Designing a nanobody against an SprT-like protein

How can a nanobody hold on to a mostly helical surface where greasy side chains sit among charged and polar ones? It must cover the greasy parts without stranding a charge or crowding its own loops. The target here is an SprT-like domain-containing protein from Endozoicomonadaceae. Every structure and effect described is computed, and none comes from a binding measurement.

Target sequence: MSSDLHQIQQRVIELYALAEQLLQRSFRKPYLRLDLKGETAGQAWIEKRQLRFNPVLLKENREHFLKQTVAHEVAHLLAYDIHGSRIRAHGREWQSIMTDVFQLPADRCHSYDTHRSGRRQWLYQCRCEGKTIALGTTRHNRYHKGTVYLCTTCKAPLKYYGRVQADSEET

Starting nanobody: QVQLVESGGGLVQPRGSLRLSCAASGFTSGAYPTSWYRQAPGKEREMVSTISGNGRITNYSDSVKGRFTISRDNAKNTVYLHMNSLKPEDTAVYYCNAFLYGGTPWGQGTQVTVSS

Structure prediction before any mutation:
């Protein structure tokens, strides 16, 4: 096990021990992967019971990453386990775990210079070569309900292509 | 030097009350959760109550729920255990411990004796 993965594992064990002691219940611990690339620091995969972390951002920001980023992702798993699936990703449930259980800031964004491309966006294509068009959540939802959007340049209907990789918000 | 000092124990009649104190030195108590434990003769040490560093989360063992109250005053770097409706089975040495550096060293504890 790499030194980096070992440090994350020790932090995760510590956070779970804290939560189990304060809340007097057991929680199923996640599998850990250190395989994210690009600008995303971490992801919490609720149903897979898996946390994925970025080794480059860990090495570049070790202290803050172990203290804050690991806890941010663990809090997603705990919030789901305690409150179920009908919660907002960074709502009061997640926030109370960060502030009251972990005594950490409930910051949604990281300070690692990765945030400018980290918002969730849905990409659409038209007939223009090499062009993608981003829609926000409201228009994306309306598209799936049957709304047709047209490219202002080529007038073709937009077709869903994919989404930008989410940051640490709900994976 | 990190240290927790327990105090406030004594001899009390059944249904009586006591307040235990856990005074921290060498670290900021409010940055960490703190738990009270007890150990009766011939028994293993057991958790009694725990409180988060900011005091907003508390928990109690089933044997003390409704009778004991944990609290803290972070300005005084101190955690308290208010024990009411005491029973002979509450007789034990009481210890506090903070969730820092893999736990704090155990102190000497404070004796609580509930006599008939």
């Amino acid at each position: 096990m790499s030194s980096d993965l070992h440090q994350i594992q020790q932090r995760v064990i510590e956070l779970y021990a804290l939560a189990e002691q304060l809340l007097q219940r057991s929680f199923r611990k996640p599998y850990l992967r250190l395989d994210l690339k690009g600008e995303t620091a971490g992801q919490a995969w609720i149903e897979k019971r898996q946390l994925r972390f970025n080794p480059v951002l860990l090495k570049e920001n070790r202290e803050h990453f172990l203290k804050q980023t690991v806890a941010h992702e663990v809090a997603h798993l705990l919030a789901y386990d305690i409150h179920g699936s009908r919660i907002r990703a960074h709502g009061r449930e997640w926030q109370s775990i960060m502030t009251d259980v972990f005594q950490l800031p409930a910051d949604r964004c990281h300070s690692y210079d990765t945030h400018r491309s980290g918002r969730r966006q849905w990409l659409y294509q038209c007939r223009c070569e090499g062009k993608t068009i981003a829609l926000g959540t409201t228009r994306h939802n309306r598209y799936h309900k049957g709304t047709v959007y047209l490219c202002t340049t080529c007038k073709a209907p937009l077709k869903y292509y994919g989404r930008v990789q989410a940051d640490s918000e709900e994976t | 030097q990190v240290q927790l000092v327990e105090s406030g124990g004594g001899l009390v009649q059944p249904r009586g009350s006591l307040r235990l104190s856990c005074a921290a030195s060498g670290f900021t108590s409010g940055a960490y959760p703190t738990s009270w434990y007890r150990q009766a003769p011939g028994k293993e040490r057991e958790m009694v109550s725990t409180i988060s560093g900011n005091g907003r989360i508390t928990n109690y063992s089933d044997s003390v729920k409704g009778r004991f109250t944990i609290s803290r005053d972070n300005a005084k770097n101190t955690v308290y255990l208010h024990m009411n409706s005491l029973k002979p089975e509450d007789t034990a040495v009481y210890y506090c411990n903070a969730f820092l550096y893999g736990g704090t060293p155990w102190g000497q504890g404070t004796q609580v004796t509930v006599s008939s």

Residues are numbered sequentially along each chain, without an antibody numbering scheme. Swaps are always in the binder, mostly in its loops CDR1, CDR2 and CDR3. Each step is compared with the parent, meaning the best design so far.

1. What does Arg56Lys do? Arg56, in CDR2, lies against target Asp100 and forms a salt bridge with it. Prediction: binding is weaker. Lysine only grazes the aspartate, and although binder Asn59 gains a hydrogen bond, contacts with target Gln24 and Gln103 are lost. Positive charge alone seems insufficient, perhaps because arginine's broad, flat tip pairs better with this carboxylate.

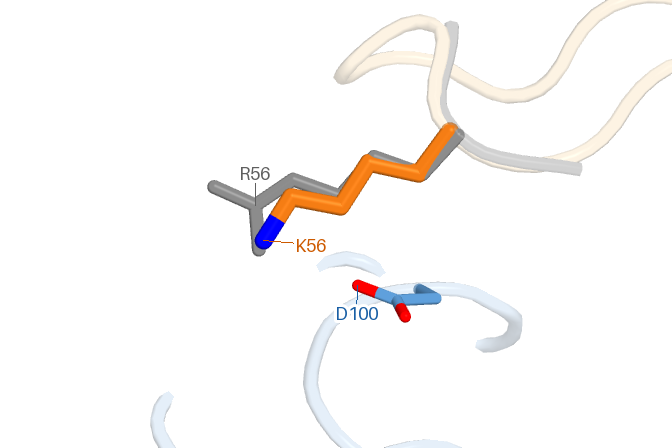
Arg56Lys beside target Asp100, with the old side chain gray, the new one orange and target residues blue. Here and below, any dashes link polar atoms that lie close in one sampled model; the text counts only contacts that most of the models share.

2. How does Pro33Asp fare? Pro33, in CDR1, rests on target Leu18. Prediction: affinity falls sharply. No reliable bound arrangement emerges. A carboxylate pressed against leucine would probably shed water without gaining a partner.

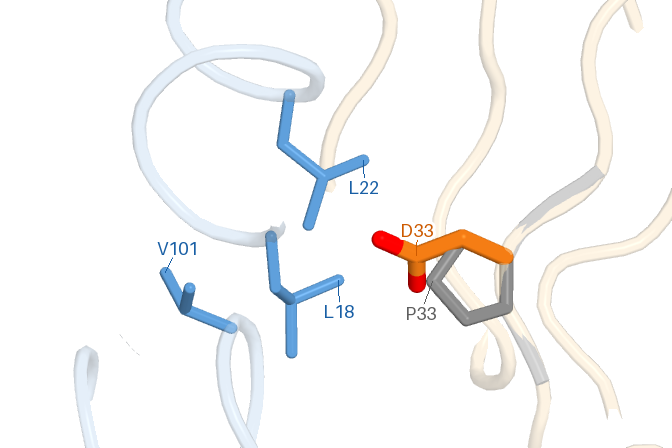
Pro33Asp overlaid on the parent's pose, with target Leu18, Leu22 and Val101.

3. What follows from Ser29Asp with Thr58Ile? Neither Ser29 in CDR1 nor Thr58 in CDR2 touches the target consistently. Prediction: binding is stronger, and this design becomes the parent. The new residues make no lasting contact either. In CDR3, however, Tyr101 now lies against target Arg11 and Lys67, and the Gly102 backbone hydrogen-bonds to target Glu14, while binder Gly30 loses its bond to target Gln103. The effect appears indirect, and neither swap can be credited alone.

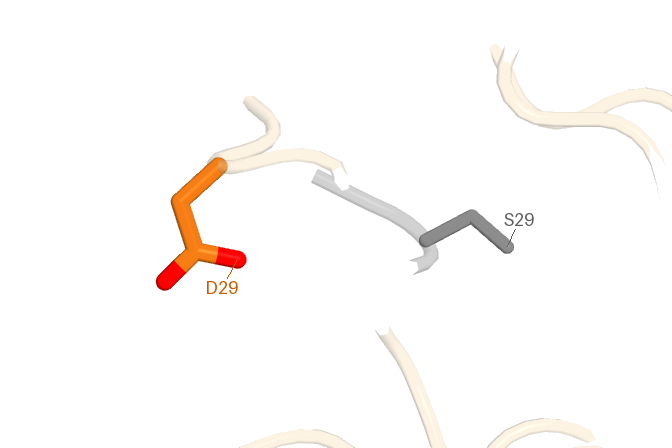
Ser29Asp, with the old binder overlaid on the new pose and no target residue near enough to draw.

4. What about Pro33Ile with Gly102Arg? Pro33 now touches target Leu18 and Leu22, and Gly102 bonds through its backbone to target Glu14. Prediction: affinity falls. Ile33 keeps both leucines and reaches target Gln103, and Arg102 forms a salt bridge with target Glu63. Yet binder Gly102 and Gly103 no longer supply their bonds to Glu14, and binder Ile57 leaves target Val101. These losses may outweigh the gains, though either swap could be responsible.

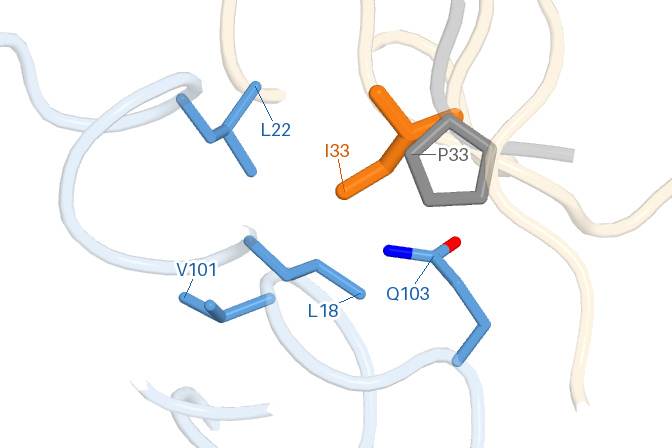
Pro33Ile with target Leu18, Leu22, Val101 and Gln103.

5. What happens with Ile57Asn and Phe99Tyr? Ile57, in CDR2, covers target Leu22, Leu23, Asp100 and Val101. Phe99, in CDR3, covers target Ala17, Leu18 and Gln21. Prediction: binding is much weaker. The model finds no convincing complex. Both swaps bring polar groups to largely greasy contacts, a plausible cost that cannot be divided between them.

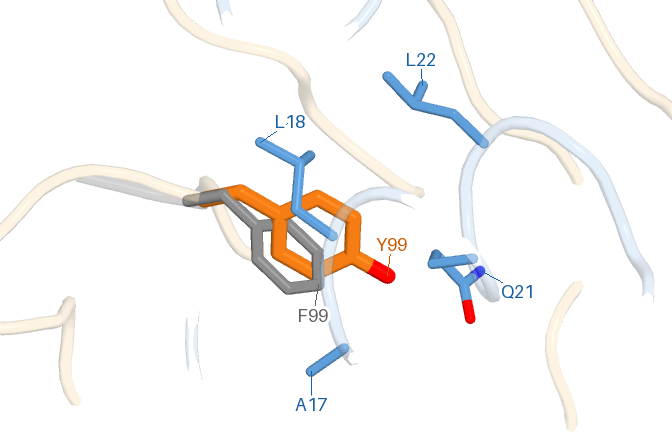
Phe99Tyr overlaid on the parent's pose, with target Ala17, Leu18, Gln21 and Leu22.

6. What does Tyr101Ile change? The ring of Tyr101, in CDR3, lies against target Arg11, Leu66 and Lys67. Prediction: the swap weakens binding. Isoleucine merely brushes target Arg11 and Glu14, and other contacts shift, with binder Tyr37 losing its hydrogen bond to target Gln21. A short, branched side chain probably cannot span the long arginine and lysine chains as the ring does.

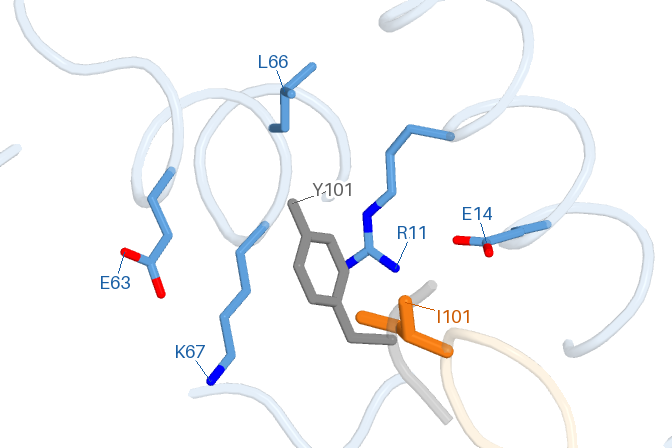
Tyr101Ile with target Arg11, Glu14, Glu63, Leu66 and Lys67.

7. Where do Ser52Arg and Leu100Glu lead? Ser52, in CDR2, sits against target Leu22, while Leu100, in CDR3, hardly reaches target Glu14. Prediction: affinity falls steeply. The nanobody docks differently, with Arg52 in a salt bridge to target Glu14 and Glu100 just skimming target Gln9. Arginine may not fit the serine's space, but the second swap leaves the cause uncertain.

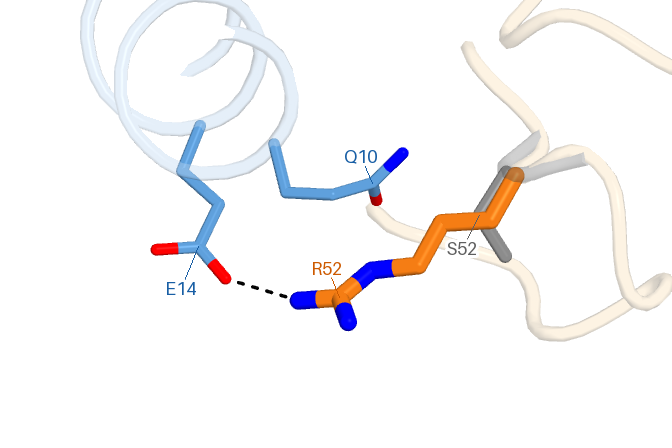
Ser52Arg, with the old binder overlaid on the new pose, beside target Gln10 and Glu14.

8. How do Thr50His and Gly102Asn compare with the parent? Thr50, in CDR2, touches target Leu22, and the Gly102 backbone bonds to target Glu14. Prediction: binding is far weaker. The variant has no dependable placement. Histidine could crowd the leucine, or asparagine could disturb a loop shape that relies on glycine.

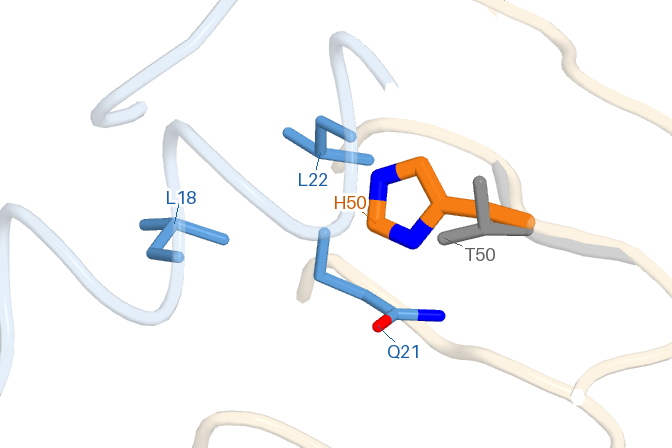
Thr50His overlaid on the parent's pose, with target Leu18, Gln21 and Leu22.

9. What is the effect of Phe99Met? Phe99 lays its ring across target Ala17, Leu18 and Gln21. Prediction: affinity is about the same, and the parent stays. Methionine covers all three residues. Binder Gly53 gains a backbone bond to target Gln103, while binder Gly103 loses one to target Glu14. A long nonpolar side chain apparently serves here without being aromatic.

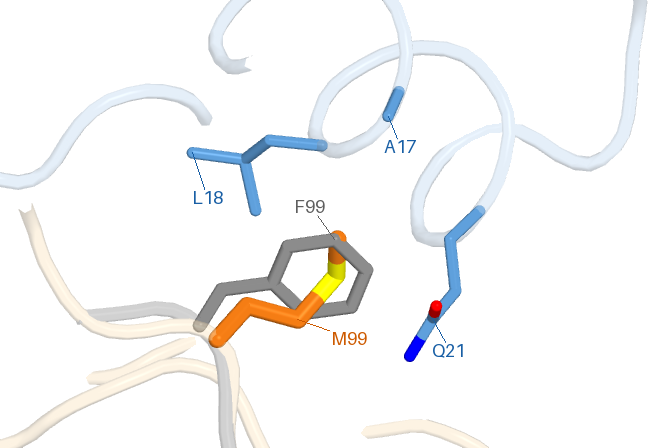
Phe99Met with target Ala17, Leu18 and Gln21.

10. What comes of Asn54Asp with Phe99Arg? Asn54, in CDR2, hydrogen-bonds to target Asp100 and, through its backbone, to target Gln103. Phe99 covers the patch around target Leu18. Prediction: the pair greatly weakens binding. No trustworthy complex forms in the model. One swap puts an acid beside an acid and the other puts a charge on a greasy patch, so either might be enough.

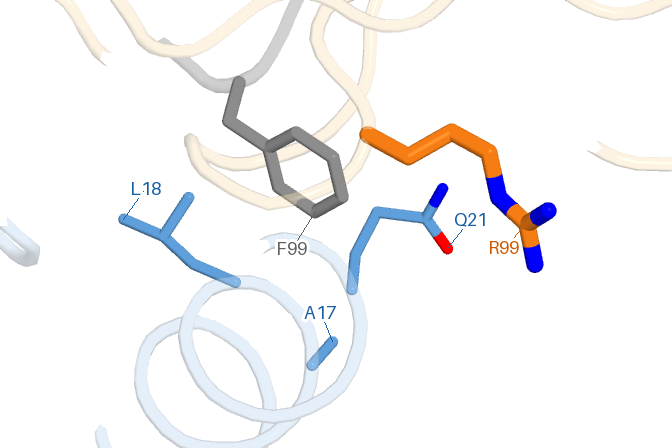
Phe99Arg overlaid on the parent's pose, with target Ala17, Leu18 and Gln21.

11. What does Leu100Phe do? Binder Leu100 makes only glancing contact with target Glu14. Prediction: binding is essentially unchanged, and the swap is not kept. The ring finds no steady partner, and binder Gly103 loses its bond to Glu14. This position seems to lie too far toward the edge for extra bulk to help.

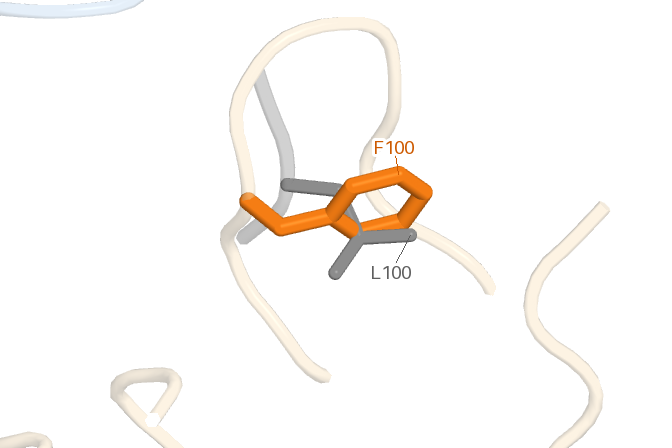
Leu100Phe, with no target residue near enough to draw.

12. How do Ile51Arg and Ser52Pro fare? In CDR2, Ile51 only brushes target Leu22, while Ser52 rests on it. Prediction: affinity drops a long way. No well-defined pose remains. Position 51 usually points into a nanobody's core, where arginine would fit poorly, and proline restricts the backbone, so either could distort the loop.

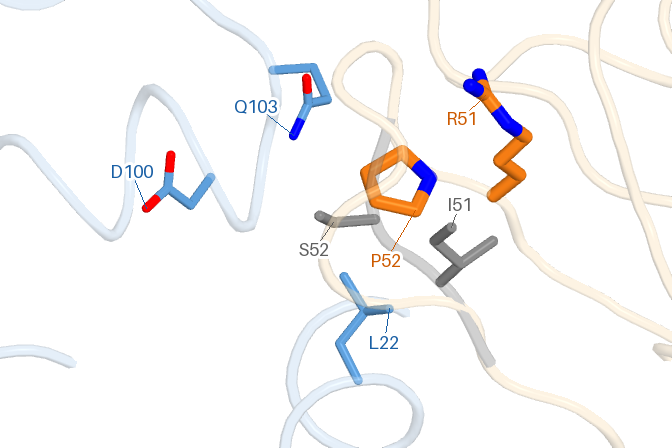
Ser52Pro and Ile51Arg with target Leu22, Asp100 and Gln103.

13. What about Gly53Tyr with Tyr101Trp? Gly53, in CDR2, just reaches target Gln103, and Tyr101 contacts target Arg11, Leu66 and Lys67. Prediction: binding is much weaker. The model cannot settle on a bound position. Both swaps add bulk, so crowding is plausible, but this does not show that tryptophan alone is unsuitable.

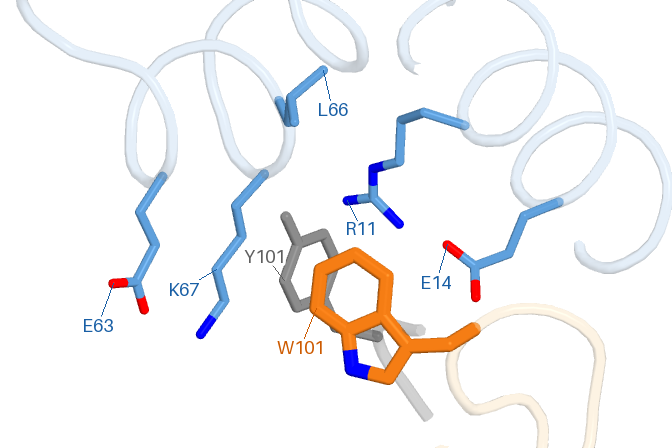
Tyr101Trp overlaid on the parent's pose, with target Arg11, Glu14, Glu63, Leu66 and Lys67.

14. What happens with Ser52Met? The small side chain of Ser52 sits against target Leu22. Prediction: affinity falls heavily. The pose shifts and Met52 lands on target Glu14. Binder Pro33 leaves target Leu18, and binder Asn54 loses its bonds to target Asp100 and Gln103. Since even an uncharged, greasy replacement displaces the nanobody, limited room is the likely explanation, which also fits step 7.

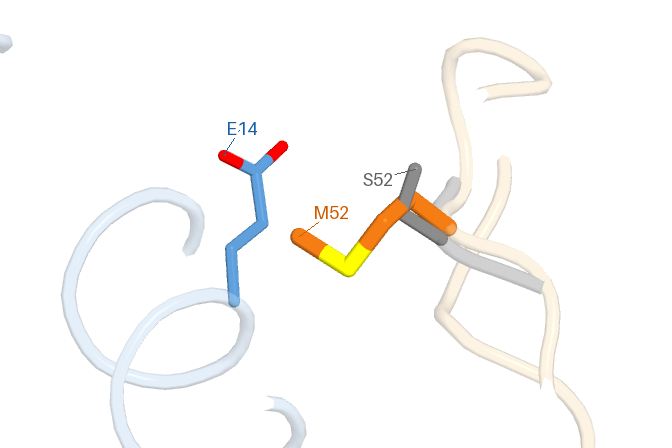
Ser52Met, with the old binder overlaid on the new pose, beside target Glu14.

15. What does Asn54Asp do alone? Asn54 bonds to target Asp100 and, by its backbone, to target Gln103. Prediction: the swap severely weakens binding. No credible complex is found. Aspartate has nearly the same shape, but it replaces a hydrogen-bond donor with a charge that probably repels Asp100. This swap could account for step 10, leaving the effect of Phe99Arg unknown.

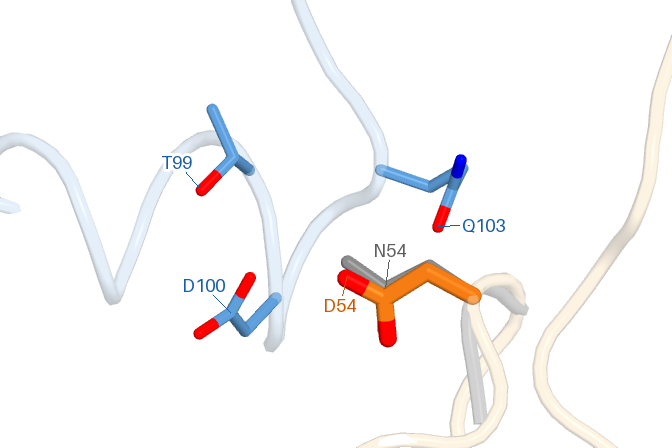
Asn54Asp overlaid on the parent's pose, with target Thr99, Asp100 and Gln103.

16. What follows from Asn54Trp with Ile57Arg? Asn54 bonds to target Asp100 and Gln103, and Ile57 covers target Leu22, Leu23, Asp100 and Val101. Prediction: binding is far weaker. The docking becomes unreliable. Tryptophan may be too large for the polar site, and arginine may suit the leucines poorly despite the nearby acid. Their separate effects are unresolved.

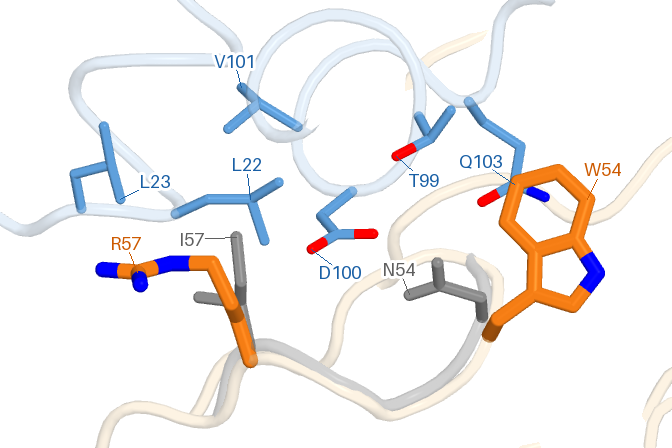
Ile57Arg and Asn54Trp overlaid on the parent's pose, with target Leu22, Leu23, Thr99, Asp100, Val101 and Gln103.

17. How does Phe99Ala compare? Phe99 spans target Ala17, Leu18 and Gln21. Prediction: affinity falls markedly. Alanine still touches Leu18 and Gln21 but misses Ala17. Despite new hydrogen bonds elsewhere, the binder loses Ile57 on target Val101, Tyr101 on target Lys67 and the Gly103 bond to target Glu14. Set beside methionine in step 9, this suggests that the position needs nonpolar bulk.

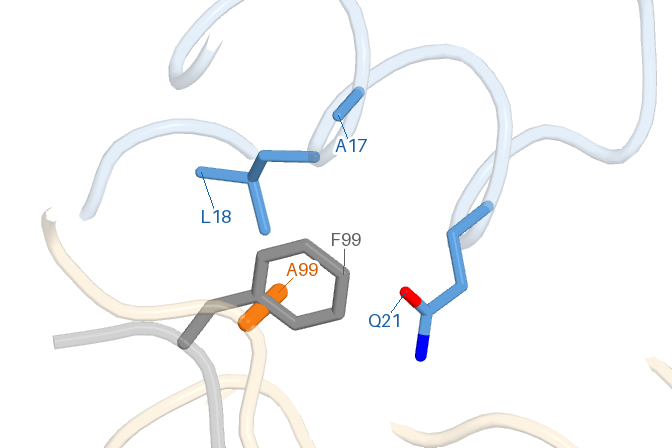
Phe99Ala with target Ala17, Leu18 and Gln21.

18. What does Pro33Ala change? Pro33 rests on target Leu18 and Leu22. Prediction: affinity rises, and the swap is kept. Ala33 gives up Leu18, retains Leu22 and forms a backbone hydrogen bond to target Gln103, while binder Asn54 loses its own. Replacing proline frees a backbone NH, but aspartate and isoleucine do that too, so alanine's small, uncharged side chain probably matters as well.

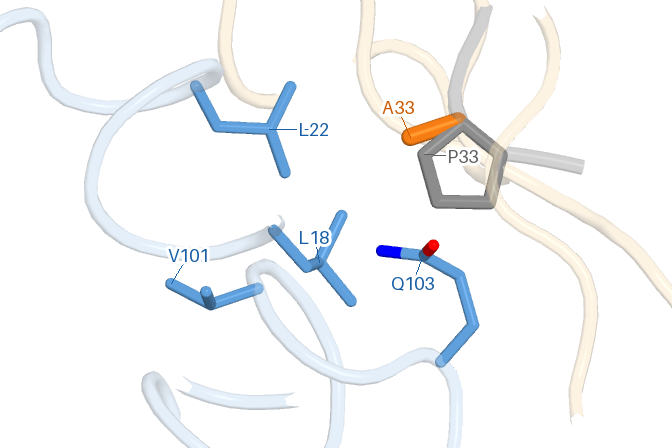
Pro33Ala with target Leu18, Leu22, Val101 and Gln103.

The best design overall carries Ser29Asp, Pro33Ala and Thr58Ile. Its predicted binding is much stronger than that of the starting nanobody, and its interface is modelled with confidence.

Final nanobody: QVQLVESGGGLVQPRGSLRLSCAASGFTDGAYATSWYRQAPGKEREMVSTISGNGRIINYSDSVKGRFTISRDNAKNTVYLHMNSLKPEDTAVYYCNAFLYGGTPWGQGTQVTVSS

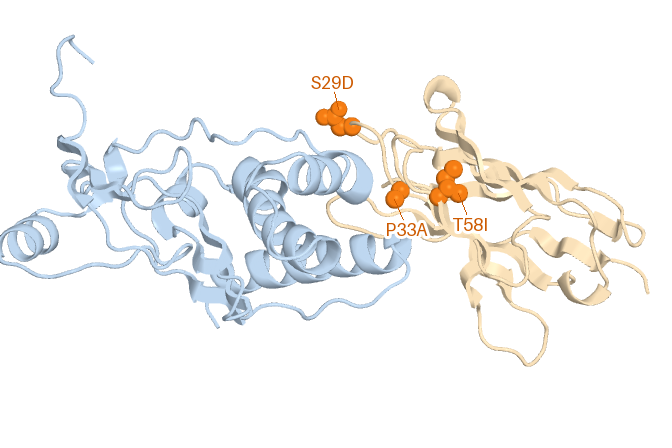
The whole final complex, with the target pale blue, the binder pale orange and the side chains that differ from the start as orange spheres.

What does this target want from a binder? The predictions favor nonpolar cover for its leucines: a large side chain such as Phe or Met at binder position 99 over target Ala17, Leu18 and Gln21, and small ones, Ala33 and Ser52, against target Leu22. Binder Thr50 and Ile57 complete that cover, though neither was swapped alone.

Around this patch, the predictions favor Asn54 and Arg56 facing target Asp100, and Tyr101 lying across target Arg11, Leu66 and Lys67, with a hydrogen bond to target Glu63 in the final model. The backbones of binder Gly102 and Gly103 bond to target Glu14. Binder Ser35 and Tyr37 bond to target Gln21, and binder Met47 and Asn59 touch target Gln24, but these four were never varied. Binder Asp29 and Ile58 are favored as a pair, without steady contacts of their own.

The predictions argue against acids at binder positions 33 and 54, long side chains at 52, alanine at 99, lysine at 56 and isoleucine at 101. They give no support to trading the existing fit for a new salt bridge.